# Shaping a minibinder against toxin CcdB

The target is toxin CcdB from Alphaproteobacteria. Its binding site combines a largely hydrophobic stretch at the C-terminus with neighbouring strands and a short helix from earlier in the chain.

Target sequence: MDYLAVFTLKNRPEQLVLVLSHPLMAEAGSVVAAPLLDTARFAVASTLNPVFDFGGRQVALATEQLAAIPLKELGQQVTSLEVHEYPIANAINRLFFGI

Starting minibinder, 80 residues: MEEMRRIIRNFIRQLREALASGKLTIQNLKVNLEMVPMFIAILEKKLAEAGGNDEEIKSLIRQLREAYAETERALAEAES

A model of the two together, with the target as the first chain:
């Protein structure tokens, strides 16, 4: 599993999720992930919901919708958002620590 | 050195600093109550694999339990 990997979900293959937990923590059988949502259908809060151009469309990280997802529910890794590490880290810090 | 221990040590430090600030929102508090048990479960698995004799892992579990209780109290106060 790559750092900041994007996966589909097996039961909703159109749904993309960004894995926020460190890959080593997947050893417990789950990851923490948040959905990537179409900006046309999701109200973006600036730091909390960074926006990315993904495959020719704009998606936002719905950081506040994070959940623990069992590994068995992940589909295929589509890509990694490692190049966007800083805005993702800023969103995580805002959500967990209010900074 | 094990990367996981470093990640958890840094998380504990950041959470305690944030709790001390008194500025965490209800959303912040609820997210931490959801995630801290996941860190504890990971560490408990690692402690069992080490035969129960890893003092750093024991200390990290203790610190996470203390931070969880503090977060619970902060949430209860914020919701009352």
């Amino acid at each position: 599993m790559d750092y900041l990997a994007v996966f589909t979900l097996k039961n909703r293959p159109e749904q993309l999720v960004l894995v926020l937990s460190h890959p080593l923590m997947a050893e417990a059988g789950s990851v923490v992930a948040a959905p990537l949502l179409d900006t046309a259908r999701f109200a973006v809060a600036s730091t909390l919901n960074p926006v990315f151009d993904f495959g020719g469309r704009q998606v936002a990280l719905a950081t506040e919708q994070l959940a623990a997802i069992p590994l068995k529910e992940l589909g295929q890794q589509v890509t990694s958002l490692e190049v966007h590490e800083y805005p993702i880290a800023n969103a995580i810090n805002r959500l967990f620590f209010g900074i | 050195m094990e990367e996981m221990r470093r990640i958890i040590r840094n998380f504990i430090r950041q959470l305690r600093e944030a709790l001390a600030s008194g500025k965490l929102t209800i959303q912040n508090l609820k997210v931490n109550l959801e995630m801290v048990p996941m860190f504890i479960a990971i560490l408990e698995k690692k402690l069992a694999e080490a035969g129960g004799n890893d003092e750093e892992i024991k200390s990290l579990i203790r610190q996470l339990r203390e931070a969880y209780a503090e977060t619970e109290r902060a949430l209860a106060e914020a919701e009352s």

All structures and binding outcomes here are computed rather than measured, so they may be mistaken. Each design makes one change to the template, meaning the best design so far, and is compared with it. Changes are always in the binder, and target residues are marked as such.

## Helix 1 beside the target's C-terminus

Binder A18 rests against target F97. How does A18Y affect the thermodynamic favourability of binding? It is predicted to fall sharply. No reliable bound arrangement emerges, which suggests that the tyrosine ring does not fit where the methyl group sat.

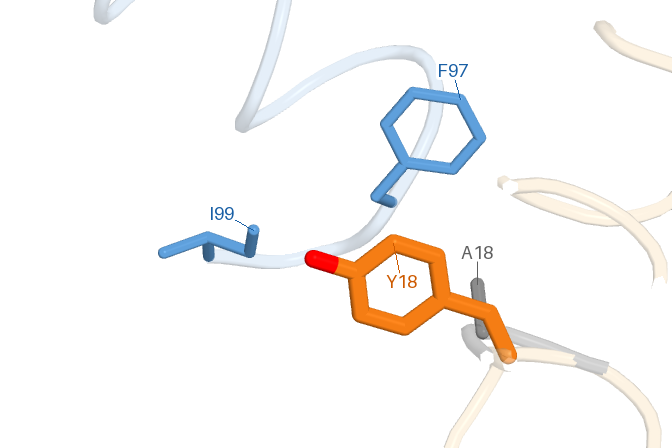
A18Y beside target F97 and I99, with the old side chain gray, the new one orange and target residues blue. Only one of the repeated predictions is pictured each time, with dashes for its possible hydrogen bonds; a bond that most other predictions lack is treated as absent in the text.

## Around the target's short helix

Binder A41, in helix 2, has no lasting contact with the target. Is A41K beneficial, detrimental or neutral? The prediction is neutral, and the template stays. Lysine finds no steady partner either, probably because this position lies outside the main interface.

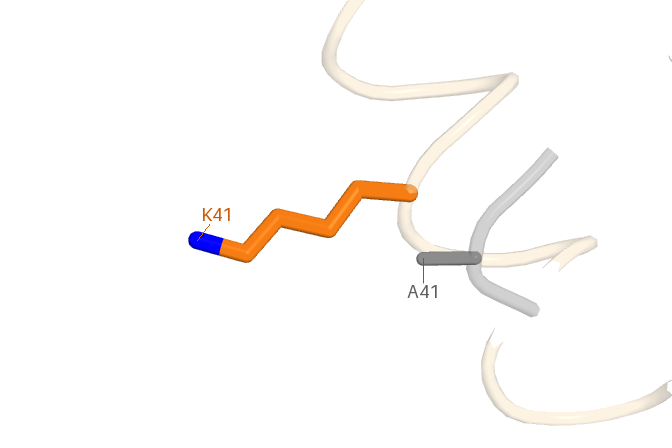
A41K, with no target residue near enough to draw.

Next along helix 2, I42 touches target M25 and A28. Is I42F neutral as far as binding goes? No, it is predicted to be beneficial, and this design becomes the template. F42 lies against target M25, while binder M4 gains contact with target H22 and binder M35 with target M25. The broad ring may cover the methionine better and help nearby side chains settle.

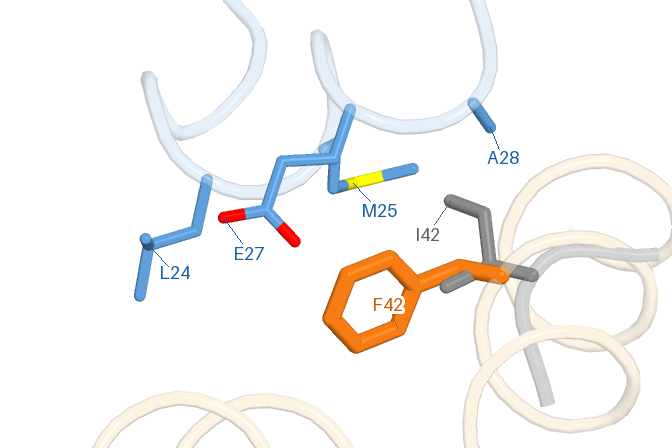
I42F among target L24, M25, E27 and A28.

In this template, E3 of helix 1 both leans on target H22 and hydrogen-bonds to it. Does E3N improve recognition of the target? No, modelled recognition worsens, so E3 stays. Asparagine keeps a hydrogen bond but loses the packing. Its shorter reach, or the missing negative charge, could account for the loss.

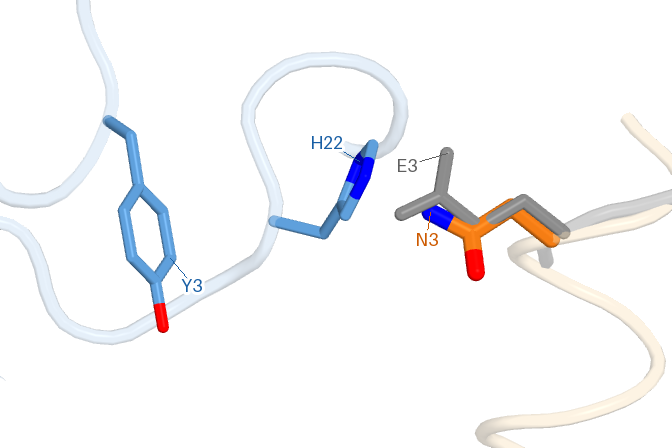
E3N with target Y3 and H22.

## Helix 2 across the target's strands and C-terminal helix

Binder M38 lies over target S30, V32 and A68. What does M38F do to the favourability of binding? It is computed to go up, and F38 joins F42 in the template. The ring meets target M25, S30, V31 and V32, although binder M35 loses touch with target M25. A flat, rigid side chain seems well suited to bridging the strand and the short helix.

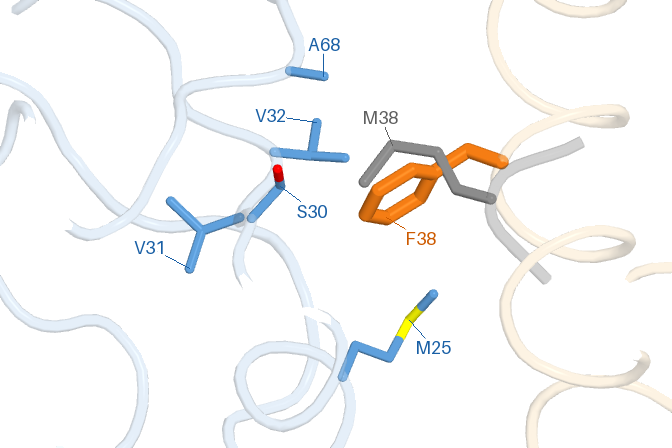
M38F with target M25, S30, V31, V32 and A68.

Near the start of helix 2, Q27 sits against target L95. Which label fits Q27D: beneficial, detrimental or neutral? Strongly detrimental, by prediction. Aspartate holds no steady contact with the target. It is probably too short to reach the leucine, and its charge may be unwelcome near target E64.

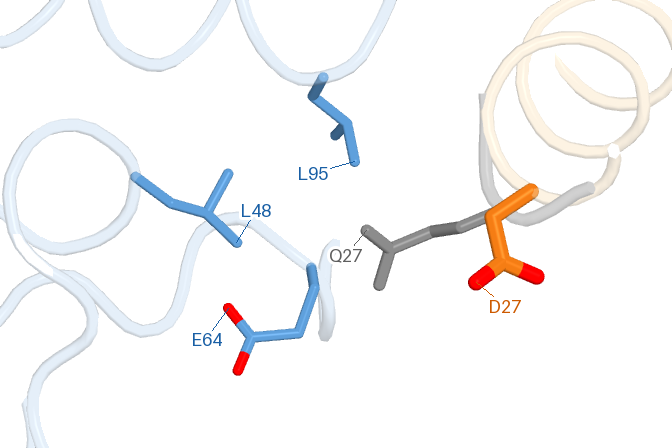
Q27D with target L48, E64 and L95.

Binder N28 hydrogen-bonds to the backbone of target R94 and L95. Is N28Q a neutral change? No, it is expected to be highly detrimental, and the binder can no longer be placed with confidence. Glutamine offers the same amide, but its extra methylene probably moves that group out of line with the backbone.

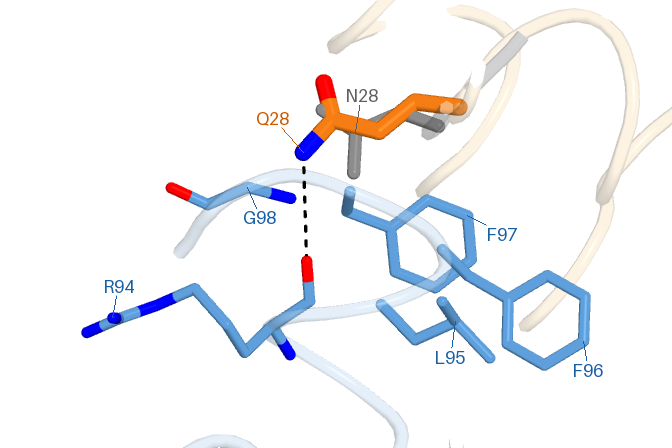
N28Q beside target R94, L95, F96, F97 and G98.

Binder M35 contacts target V32, L66 and F96. Does M35F confer better recognition? No, predicted recognition is essentially unaffected, and the template keeps M35. Phenylalanine retains those partners and adds target A67. Either hydrophobic side chain appears adequate, and an added contact need not bring a gain.

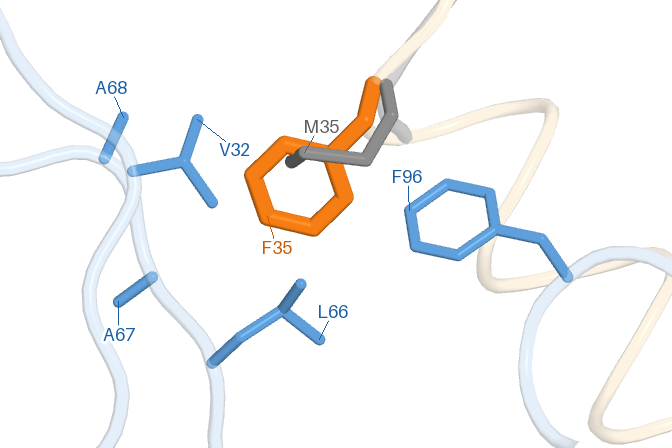
M35F among target V32, L66, A67 and F96.

Binder V31 nestles among target L66, L95 and F96. How does the favourability of binding respond to V31E? It drops steeply in the prediction, leaving no dependable model of the complex. Burying a carboxylate among these nonpolar groups would strip away its water with little in return, a likely cause.

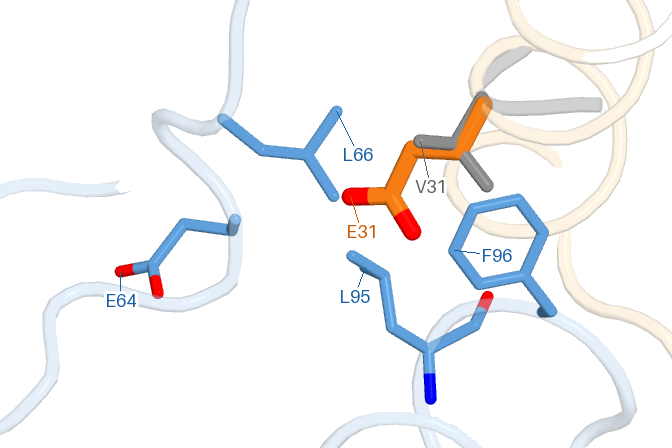
V31E laid onto the template's pose, with target E64, L66, L95 and F96.

V31A trims that same valine, which touches target L66, L95 and F96, to a methyl side chain. Is it beneficial, detrimental or neutral? It is predicted to be strongly beneficial, and A31 enters the template alongside F38 and F42.

Alanine keeps target L95 and F96 but gives up target L66. Elsewhere, binder I8 now meets target M25, binder Q27 reaches target E64, and binder N32 lies against target F96, while binder F38 leaves target S30. Removing bulk may let the whole binder seat more closely. Alanine also favours a helix more than valine does.

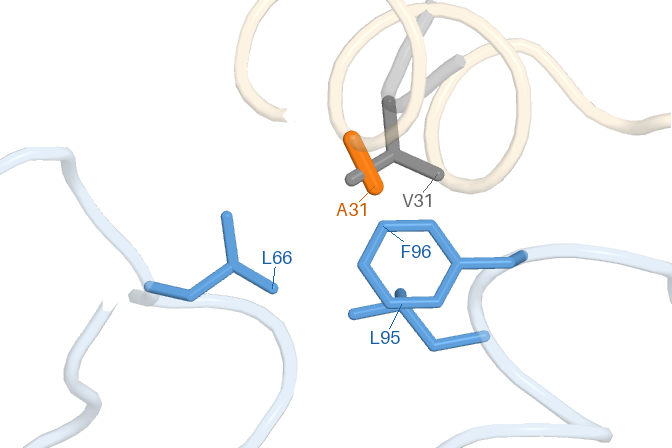
V31A with target L66, L95 and F96.

Binder A31 now touches target L95 and F96. Is A31W neutral for binding? No, it is computed to be very detrimental, with no trustworthy placement on the target. Tryptophan is hydrophobic, but its large indole probably holds the two surfaces apart.

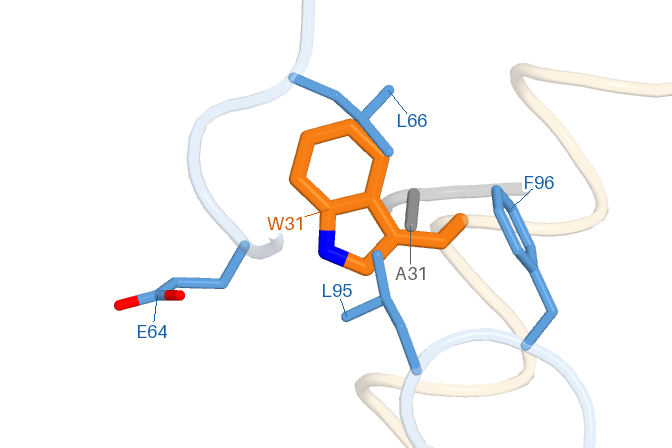
A31W with target E64, L66, L95 and F96.

Binder N28 still bonds to the main chain of target R94 and L95. Does N28E improve recognition? No, predicted recognition becomes much worse, and the bound position is uncertain. Glutamate is longer and, when charged, cannot donate a hydrogen bond to a backbone carbonyl. Both differences may matter.

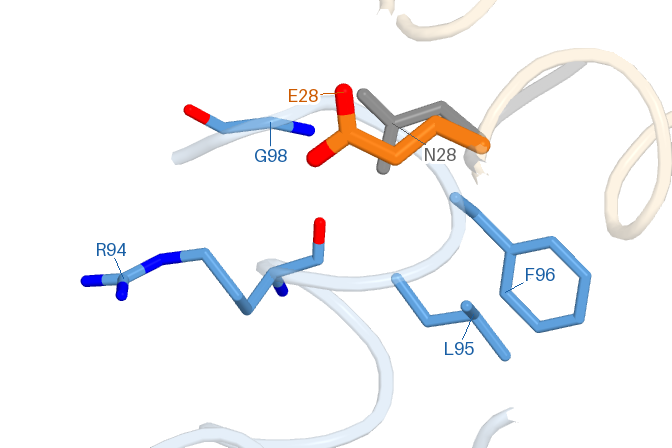
N28E laid onto the template's pose, with target R94, L95, F96 and G98.

## The flanks of the interface

Back in helix 1, A18 touches target F97. How does A18L affect the favourability of binding? It is predicted to go down a long way. Leucine still contacts target F97, so the contacts alone do not explain the loss. Together with the tyrosine result, it suggests that there is room only for a small side chain.

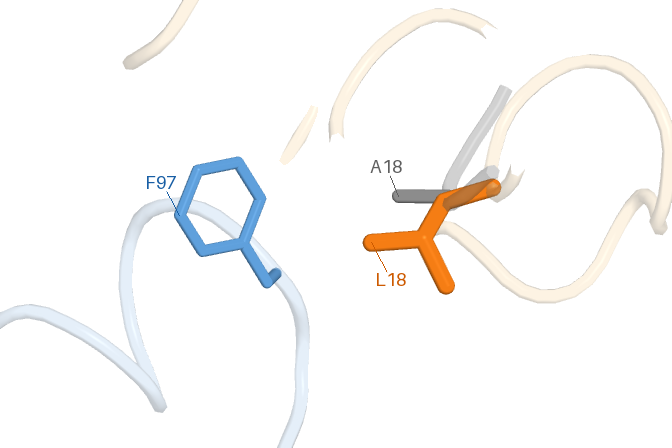
A18L beside target F97.

In the current template, A41 only grazes target A28. Would A41G count as beneficial, detrimental or neutral? Neutral, as modelled, so alanine remains. Glycine has no persistent target contact. Like the lysine result, this suggests that the position contributes little.

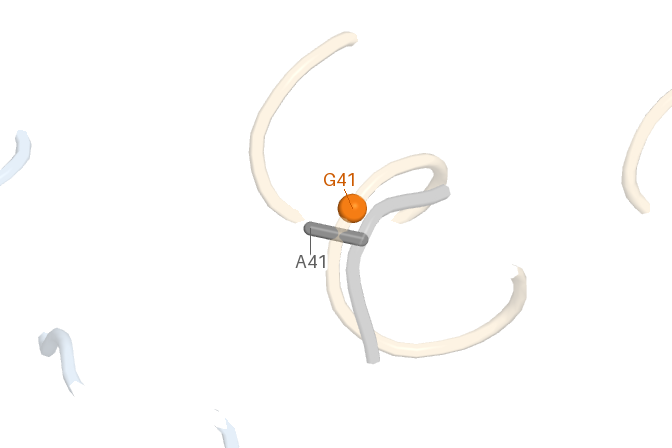
A41G, with no target residue close enough to show.

## The start of helix 2 around target L95

The amide of binder N28 bonds to the backbone of target R94 and L95. Is N28L a neutral change? No, the predicted harm is large, and no convincing complex forms. Leucine is close to asparagine in size and shape, but its side chain cannot hydrogen-bond, which points to a need for the polar group.

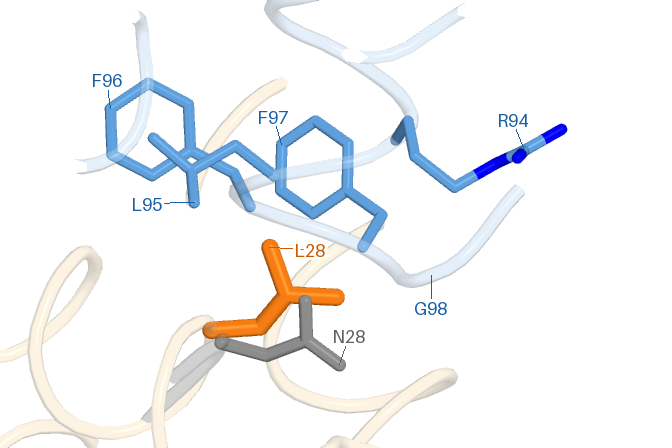
N28L laid onto the template's pose, with target R94, L95, F96, F97 and G98.

N28R puts a long, positively charged hydrogen-bond donor in place of that same link to target R94 and L95. Does it improve recognition? No, computed recognition worsens greatly, again without a well-defined bound position. Arginine probably overshoots the backbone groups that asparagine reaches, and target R94 may repel it.

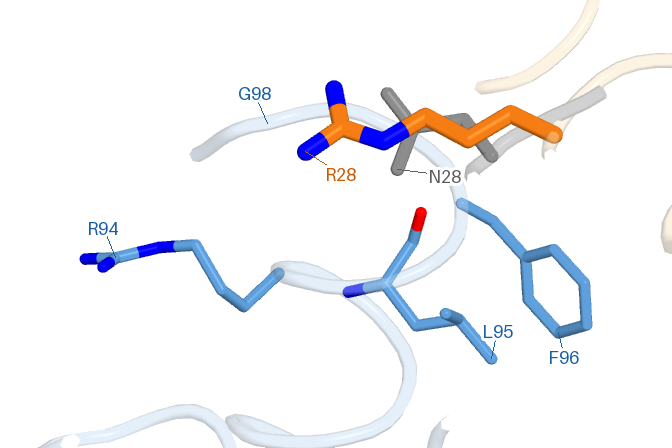
N28R with target R94, L95, F96 and G98.

Binder Q27 lies against both target E64 and L95 in this template. What happens to the favourability of binding with Q27N? It is expected to go down, so glutamine stays. Asparagine merely brushes target L95. Since both shorter replacements fare worse, charged or not, reach seems to matter here.

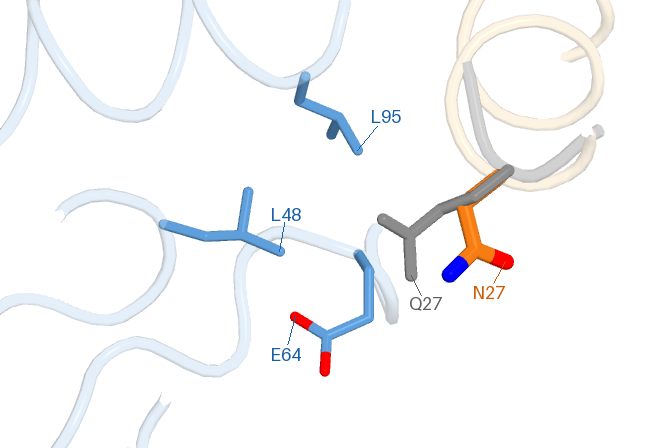
Q27N with target L48, E64 and L95.

## The whole interface

The best design carries V31A/M38F/I42F. It is predicted to bind far better than the start, with a confidently modelled interface.

Final sequence: MEEMRRIIRNFIRQLREALASGKLTIQNLKANLEMVPFFIAFLEKKLAEAGGNDEEIKSLIRQLREAYAETERALAEAES

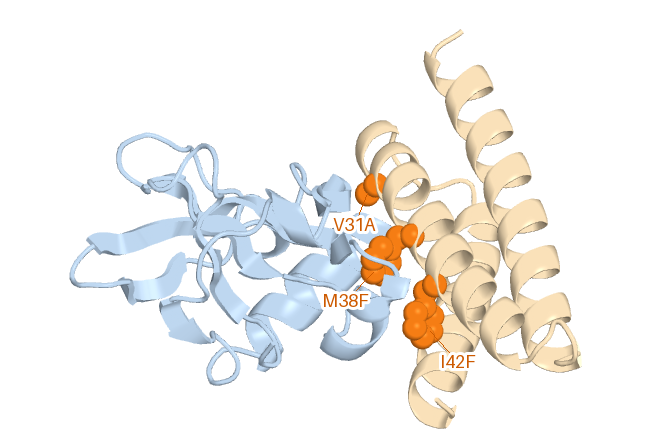
The final complex, with the target pale blue, the binder pale orange and the side chains that differ from the start as orange spheres.

At the target's C-terminal helix, the predictions favour a close fit anchored by hydrogen bonds to the backbone. Binder N28 supplies these to target R94 and L95, apparently needing both its length and its amide. Alanine is preferred at binder positions 31 and 18, facing target L95, F96 and F97, and glutamine's reach suits position 27. Binder N32 bonds to the backbone of target F96, and binder F11, Q14 and L24 surround target F97, though no design tests these positions.

Around target M25 and the adjoining strand, the predictions favour aromatic rings at binder positions 38 and 42, with either methionine or phenylalanine at 35. Glutamate is preferred to asparagine at binder position 3, while position 41 tolerates both changes tried.

The changes to avoid, by these predictions, are bulk at binder position 18, bulk or negative charge at 31, a shorter side chain at 27, and replacement of the asparagine at 28.